# Refining a minibinder against a DUF2958 domain-containing protein

The binder covered a surface of a bacterial DUF2958 domain-containing protein that combined an exposed strand, a patch of tryptophan, valine and leucine side chains, and two negatively charged glutamates.

Target sequence: MKLMTKELEKRFAEVGDQSQSSNPLIIAKFFAPSHSATWYATELDVENSICFGYVTGLAFDEWGTFSITELESLQLPFGLHVERDRFFKEIRFKELIKEQDIDLEHY

Starting binder sequence: RPPARRVVEPLPRDDGDGRRRVRVITKLQDANGDWVPVSRNIRDLASFLEVVEENEELLRYLQ

Modelled complex:
């Protein structure tokens, strides 16, 4: 599945470099339907198709980079693949973390 | 559930304070049994080892 769109590329470019922000804007969300892994992207290197962002669901949550091309290549069981959350609304990182903390308290 | 794996690669020593850094590559196993990288980060080696020691689940991920 194609994870990046021209609209997203434009939005990443409008927001630009967020490396100096302690509370960057999360612009896109990708997820693995058969796994708990989720990729929250804050920046895009469009020439190399590499995002910087926050990755959750892989034993611990951490900032890092991930290749859109590599994610698109991942073949999950039953013909599933990594998907872009088309209903995702941009959210600041600290706001996202507050929502996840509230969800954990209910479980 | 598809297992996850982390591979730790040493990086060249930084001339600044001499601290060793590592690249941690996280991989998921796909339906064909191949390990596909899904994230990368650079961490200070000492700080990374502290996280590993405190997180028993992460120890299972390291080969």
């Amino acid at each position: 599945m194609k994870l990046m769109t021209k609209e997203l590329e434009k939005r990443f470019a409008e927001v630009g470099d967020q490396s100096q922000s302690s509370n960057p804007l999360i612009i896109a969300k990708f997820f693995a339907p058969s796994h708990s892994a989720t990729w929250y992207a804050t920046e895009l290197d469009v020439e190399n198709s590499i995002c910087f962002g926050y990755v959750t669901g892989l034993a611990f949550d951490e900032w890092g980079t991930f290749s859109i091309t590599e994610l698109e290549s991942l073949q999950l069981p039953f013909g599933l693949h990594v998907e872009r959350d088309r209903f995702f609304k941009e959210i600041r990182f600290k706001e996202l973390i507050k929502e996840q903390d509230i969800d954990l308290e209910h479980y | 559930r598809p297992p996850a794996r982390r591979v730790v690669e040493p990086l060249p020593r930084d001339d600044g304070d001499g601290r060793r850094r590592v690249r941690v590559i996280t991989k998921l196993q796909d339906a064909n049994g191949d390990w596909v990288p899904v994230s990368r980060n650079i961490r200070d080696l000492a700080s990374f080892l502290e996280v590993v020691e405190e997180n028993e689940e992460l120890l299972r991920y390291l080969q």

However plausible, the structures and binding effects described here are computed predictions, not measurements. All changes were in the binder, and the starting design served as the current lead until replaced.

## Round 1

The changes were p.Pro2Glu/p.Arg6Gln/p.Tyr61Ile. Pro2 had touched target His35, and Tyr61 target Ala59. Arg6, in the first strand, had touched target Phe60, hydrogen-bonded to the target's Leu58 backbone and formed a salt bridge with its Glu62.

With these changes present, the binder's hold was predicted to loosen. Gln6 lay against target Ala59 and Phe60, Glu2 only grazed target His35, and Ile61 had no steady partner. Losing both polar links at position 6 probably contributed.

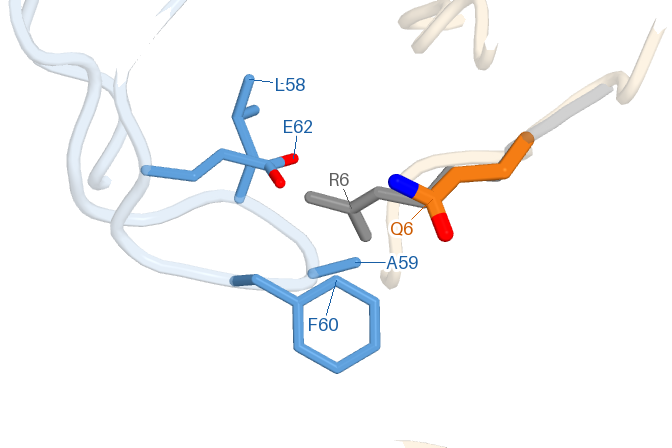
The p.Arg6Gln change, with the old side chain gray, the new one orange, and target Leu58, Ala59, Phe60 and Glu62 blue. These views use one predicted model apiece and draw its polar contacts as dashes; the discussion ignores those that don't recur across predictions.

## Round 2

In p.Arg6Glu/p.Ser39Asp/p.Glu57Ser, Arg6 changed alongside third-strand Ser39, which had touched target Val55, and second-helix Glu57, which had grazed target Ala59.

The computed comparison with the current lead read: far worse. No reliable binding arrangement emerged. Acids at positions 6 and 39 may have repelled target Glu62.

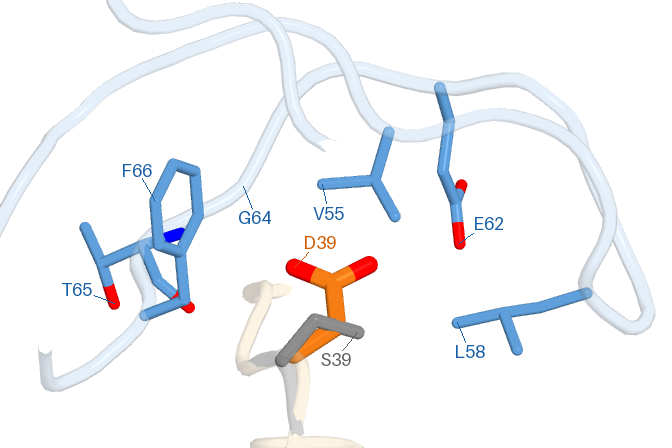
The p.Ser39Asp change near target Val55, Leu58 and Glu62.

## Round 3

Before p.Arg1Leu/p.Val36Tyr/p.Pro37Arg, Arg1 had brushed target Ser34 and His35, while third-strand Val36 and Pro37 had met target Leu74 and Glu70, respectively.

Against the target, this variant was predicted to perform far worse than the current lead. Its placement was uncertain; two bulky replacements may have crowded a close-fitting strand.

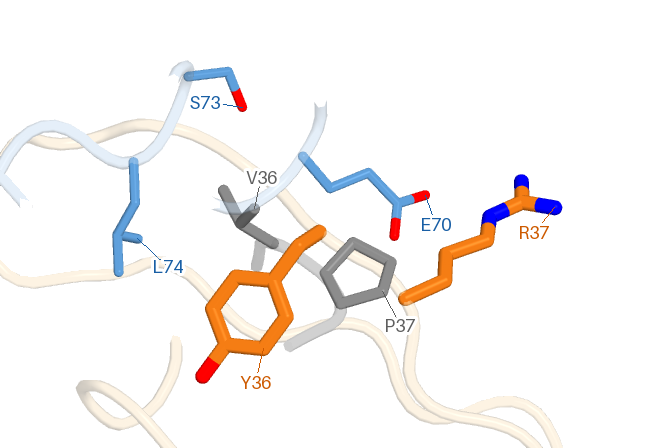
The p.Val36Tyr/p.Pro37Arg changes, overlaid on the current lead, near target Glu70 and Leu74.

## Round 4

The set p.Arg1Gln/p.Arg6Phe/p.Val38Pro altered two arginines and third-strand Val38, which had nestled against target Trp39 and Leu71 and hydrogen-bonded through its backbone to that tryptophan.

Provided all three were present, the hold was expected to loosen greatly. No dependable complex was found. Proline distorts strands and phenylalanine cannot form a salt bridge, so either could have contributed.

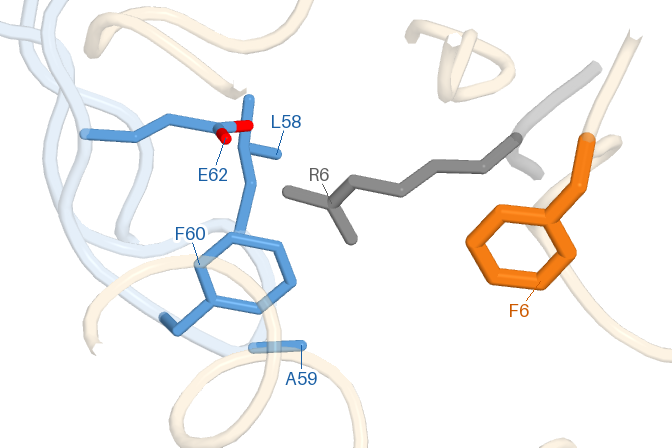
The p.Arg6Phe change, overlaid on the current lead, near target Phe60 and Glu62.

## Round 5

Next came p.Leu28Ile/p.Ala31Lys/p.Arg40Lys. Second-strand Leu28 had touched target Leu58 and Leu74, and loop residue Ala31 had shared a backbone hydrogen bond with target Gln75. Third-strand Arg40 had bonded likewise to target Thr65 and formed a salt bridge with target Glu70.

Relative to the current lead, the prediction was worse. Ile28 exchanged target Leu58 for His35, and Lys31 added contacts with target Gln75 while binder Asp30 and Asn32 lost theirs. Lys40 kept the backbone bond but lost the salt bridge, suggesting that arginine's reach mattered.

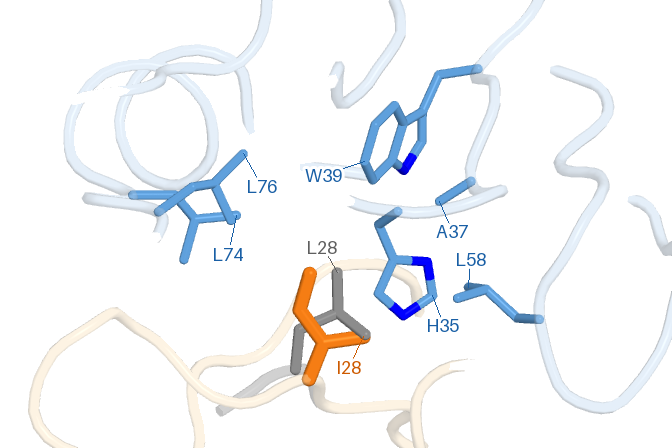
The p.Leu28Ile change among target His35, Leu58 and Leu74.

## Round 6

The changes p.Ala31Gly/p.Val38Phe/p.Glu57Asp affected residues that had lain beside target Gln75, Trp39 and Ala59, respectively.

With them, the modelled hold loosened sharply, and the binder had no convincing position. Phenylalanine was perhaps too large for valine's niche, and glycine may have made the loop too flexible.

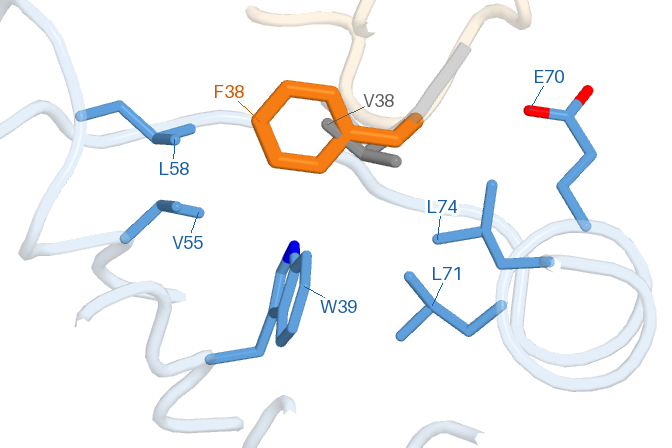
The p.Val38Phe change among target Trp39, Val55 and Leu71.

## Round 7

In p.Leu28Ile/p.Asp30Asn/p.Asn41Asp, Leu28 changed together with Asp30, which had rested on target Gln75, and third-strand Asn41, which had hydrogen-bonded to target Glu62.

The variant's predicted performance fell far below the current lead's. Contacts could not be assigned, but Asp41 plausibly set one negative charge against another.

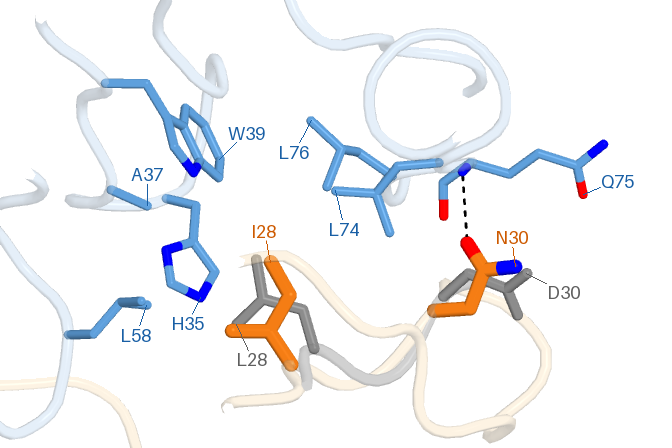
The p.Leu28Ile/p.Asp30Asn changes near target Leu58, Leu74 and Gln75.

## Round 8

The set p.Arg1Leu/p.Pro37Asn/p.Asn41Leu replaced the terminal arginine, the proline against target Glu70 and the asparagine bonded to target Glu62.

The computed result against the current lead: far worse. No trustworthy complex remained to explain it. Losing proline's rigidity or placing leucine beside a charge may have been costly.

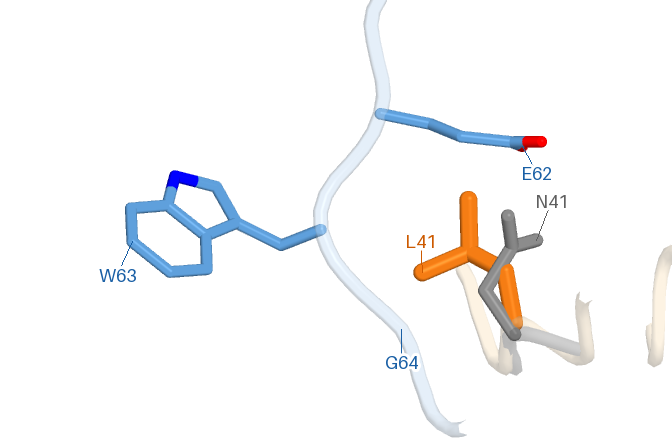
The p.Asn41Leu change near target Glu62, Trp63 and Gly64.

## Round 9

With p.Arg1Lys/p.Val38Phe/p.Glu57Asp, two lightly engaged residues changed along with the valine facing target Trp39 and Leu71.

This variant was predicted to perform much worse than the current lead, and its position was unresolved. The other changes were conservative, so crowding by Phe38 was the likeliest cause, although it was not isolated.

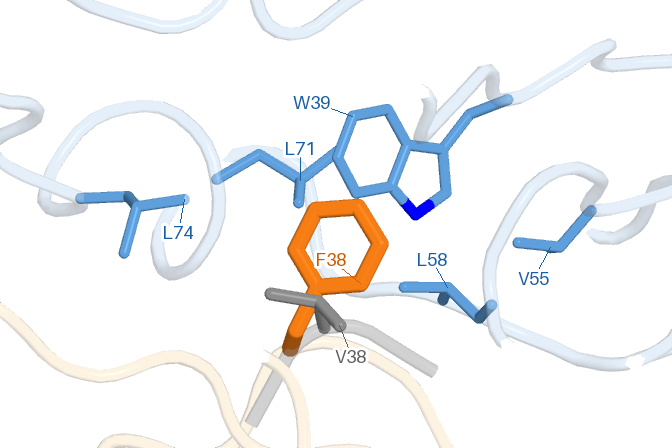
The p.Val38Phe change, overlaid on the current lead, near target Trp39 and Leu71.

## Round 10

The changes p.Leu28His/p.Pro37His/p.Arg40Ala replaced the leucine between target Leu58 and Leu74 and both partners of target Glu70.

Given these changes, the hold was expected to weaken greatly. No clear binding mode appeared, perhaps because a polar ring entered a hydrophobic patch while a salt bridge disappeared.

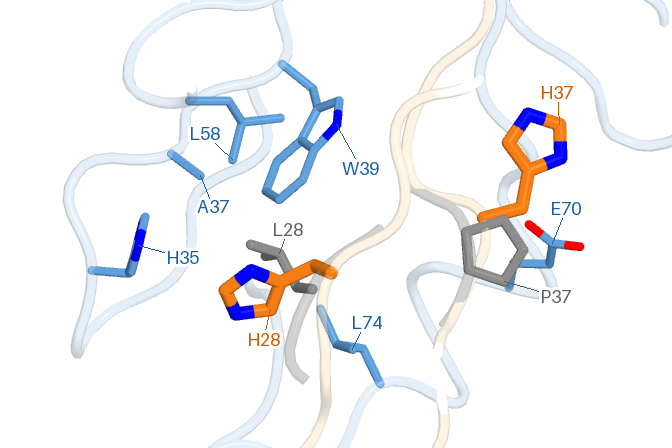
The p.Leu28His/p.Pro37His changes near target Leu58, Glu70 and Leu74.

## Round 11

Before p.Asn41Ala/p.Glu57Ala/p.Leu58Ile, Asn41 had bonded to target Glu62, Glu57 had grazed target Ala59, and the binder's Leu58 had touched target Phe60.

The computed comparison with the current lead read: about equivalent. The changes were not kept. Ala41 rested on target Glu62, suggesting that the hydrogen bond was dispensable. Ala57 and Ile58 made no lasting contact, but binder Phe48 reached target Phe60, possibly compensating.

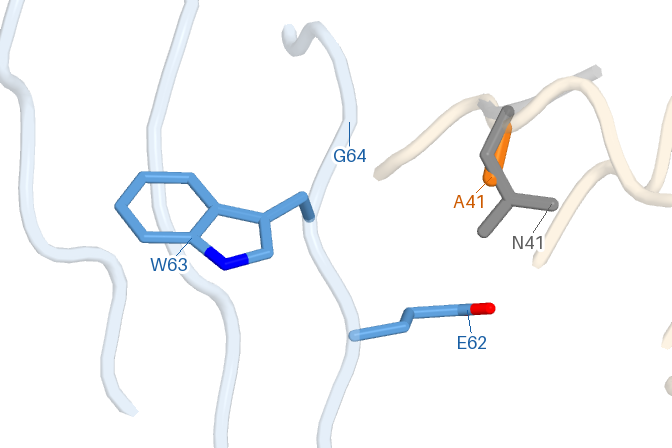
The p.Asn41Ala change near target Glu62, Trp63 and Gly64.

## Round 12

The set p.Asp30Tyr/p.Ala31Val/p.Arg40Thr altered two partners of target Gln75 and the arginine paired with target Glu70.

Against the target, the modelled variant fared far worse than the current lead and could not be placed reliably. Threonine's inability to form the salt bridge offered one explanation.

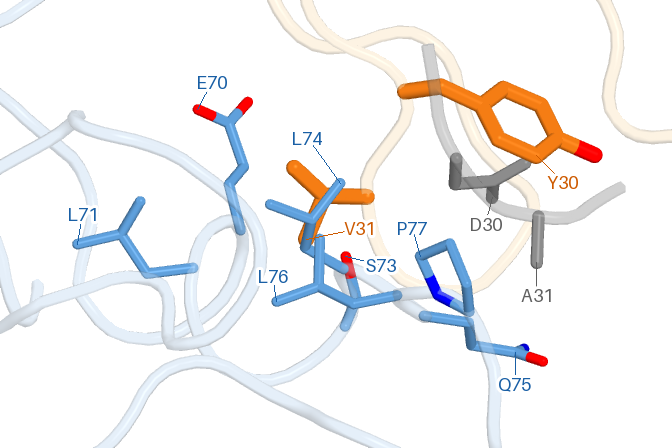
The p.Asp30Tyr/p.Ala31Val changes, overlaid on the current lead, near target Leu74 and Gln75.

## Round 13

In p.Leu28Ile/p.Asp30Gln/p.Ala31Asp, the outgoing residues had contacted target Leu58, Leu74 and Gln75.

With these present, the hold was predicted to stay about the same, and the current lead remained. Ile28 touched both target leucines, and Gln30 met target Leu74 and bonded to the Gln75 backbone. Asp31 kept its backbone bond and reached target Leu76 and Pro77. This tolerance suggested that Ile28 alone did not explain rounds 5 and 7.

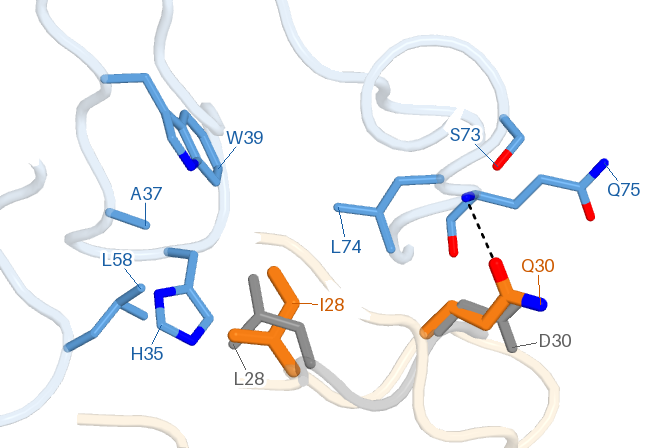
The p.Leu28Ile/p.Asp30Gln changes near target Leu58, Leu74 and Gln75.

## Round 14

The changes p.Leu28Arg/p.Arg40Glu/p.Asn55Ser involved the leucine on the hydrophobic patch, the arginine at target Glu70, and a loop asparagine skimming target Ala59 and Phe60.

Compared with the current lead, the prediction was far worse, with no credible arrangement. Arg28 probably brought charge among leucines, while Glu40 would have repelled target Glu70.

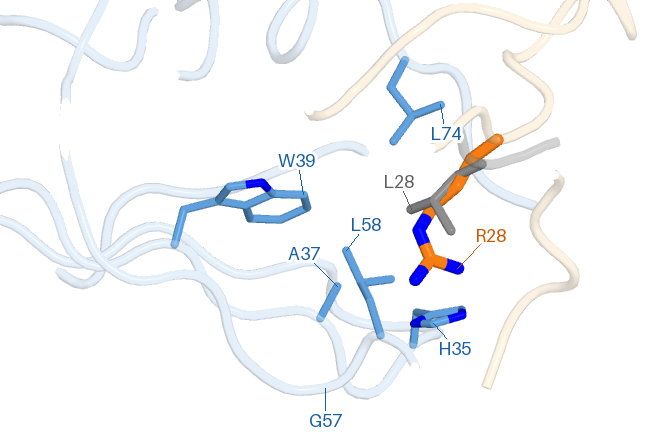
The p.Leu28Arg change, overlaid on the current lead, near target Trp39, Leu58 and Leu74.

## Round 15

The set p.Arg6Lys/p.Asn41Ala/p.Tyr61Phe replaced two partners of target Glu62 and the second-helix tyrosine on target Ala59.

This variant was predicted to outperform the current lead and replaced it, carrying all three changes forward. Lys6 retained arginine's interactions and added target Ala59. Ala41 touched target Glu62, binder Phe61 and Leu58 met target Ala59, and binder Phe48 reached target Phe60. Closer packing around this nonpolar target loop may have helped, though no single change could be credited.

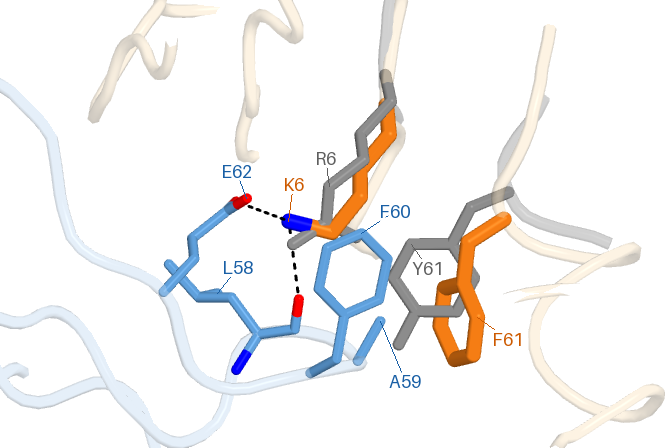
The p.Arg6Lys/p.Tyr61Phe changes near target Leu58, Ala59, Phe60 and Glu62.

## Round 16

Before p.Val24Asn/p.Val36Leu/p.Ala41His, second-strand Val24 had lacked a steady target partner, Val36 had touched target Leu74, and Ala41 target Glu62.

Provided these were present, the hold was expected to loosen greatly. The binding geometry was uncertain. Larger residues may have crowded the third strand, or Asn24 may have unsettled the fold.

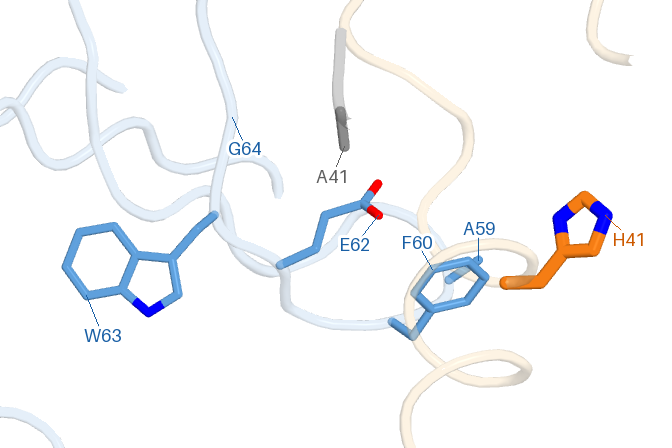
The p.Ala41His change, overlaid on the current lead, near target Phe60 and Glu62.

## Round 17

In p.Ala31Leu/p.Arg43Lys/p.Phe61Leu, Ala31 had bonded to the target's Gln75 backbone, third-strand Arg43 had formed a salt bridge with target Glu62, and Phe61 had touched target Ala59.

The computed comparison with the current lead read: better. All three changes were kept. Leu31 and Lys43 preserved those bonds and added packing against the same partners, while Leu61 only brushed target Leu58 and Ala59. Binder Pro2 reached target Leu76, and binder Asn55 and Glu57 engaged target Ala59. These gains apparently outweighed the contacts that binder Lys6 and Phe48 lost with target Phe60.

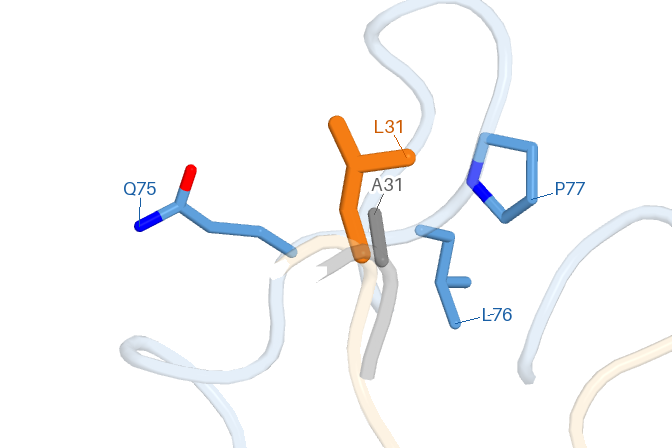
The p.Ala31Leu change near target Gln75, Leu76 and Pro77.

## What the target wants from a binder

The best design, from round 17, carried p.Arg6Lys/p.Ala31Leu/p.Asn41Ala/p.Arg43Lys/p.Tyr61Leu. Its interface was modelled with confidence, and it was predicted to be far better than the start.

Final binder sequence: RPPARKVVEPLPRDDGDGRRRVRVITKLQDLNGDWVPVSRAIKDLASFLEVVEENEELLRLLQ

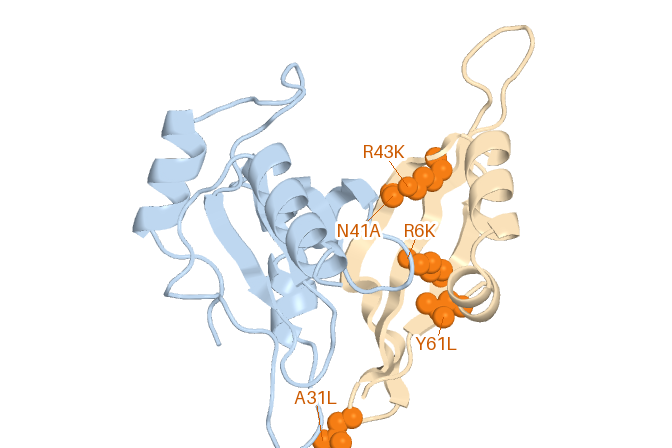
The final complex, with the target pale blue, the binder pale orange, and side chains that differ from the start as orange spheres.

Because changes came in groups, preferences at single positions remained inferences. The predictions favored positive charges facing the target's glutamates: lysines at binder positions 6 and 43 for Glu62, and arginine at 40 for Glu70. They favored leucine or isoleucine at 28 and the compact Val36, Pro37 and Val38 segment along the hydrophobic patch, with backbone hydrogen bonds from 31, 38 and 40. Alanine or asparagine suited 41, while 31 accepted varied side chains, including leucine.

They disfavored acids at binder positions 6, 39, 40 and 41, loss of charge at 6 or 40, polar residues at 28, bulky replacements at 36 to 38 or 41, and proline at 38.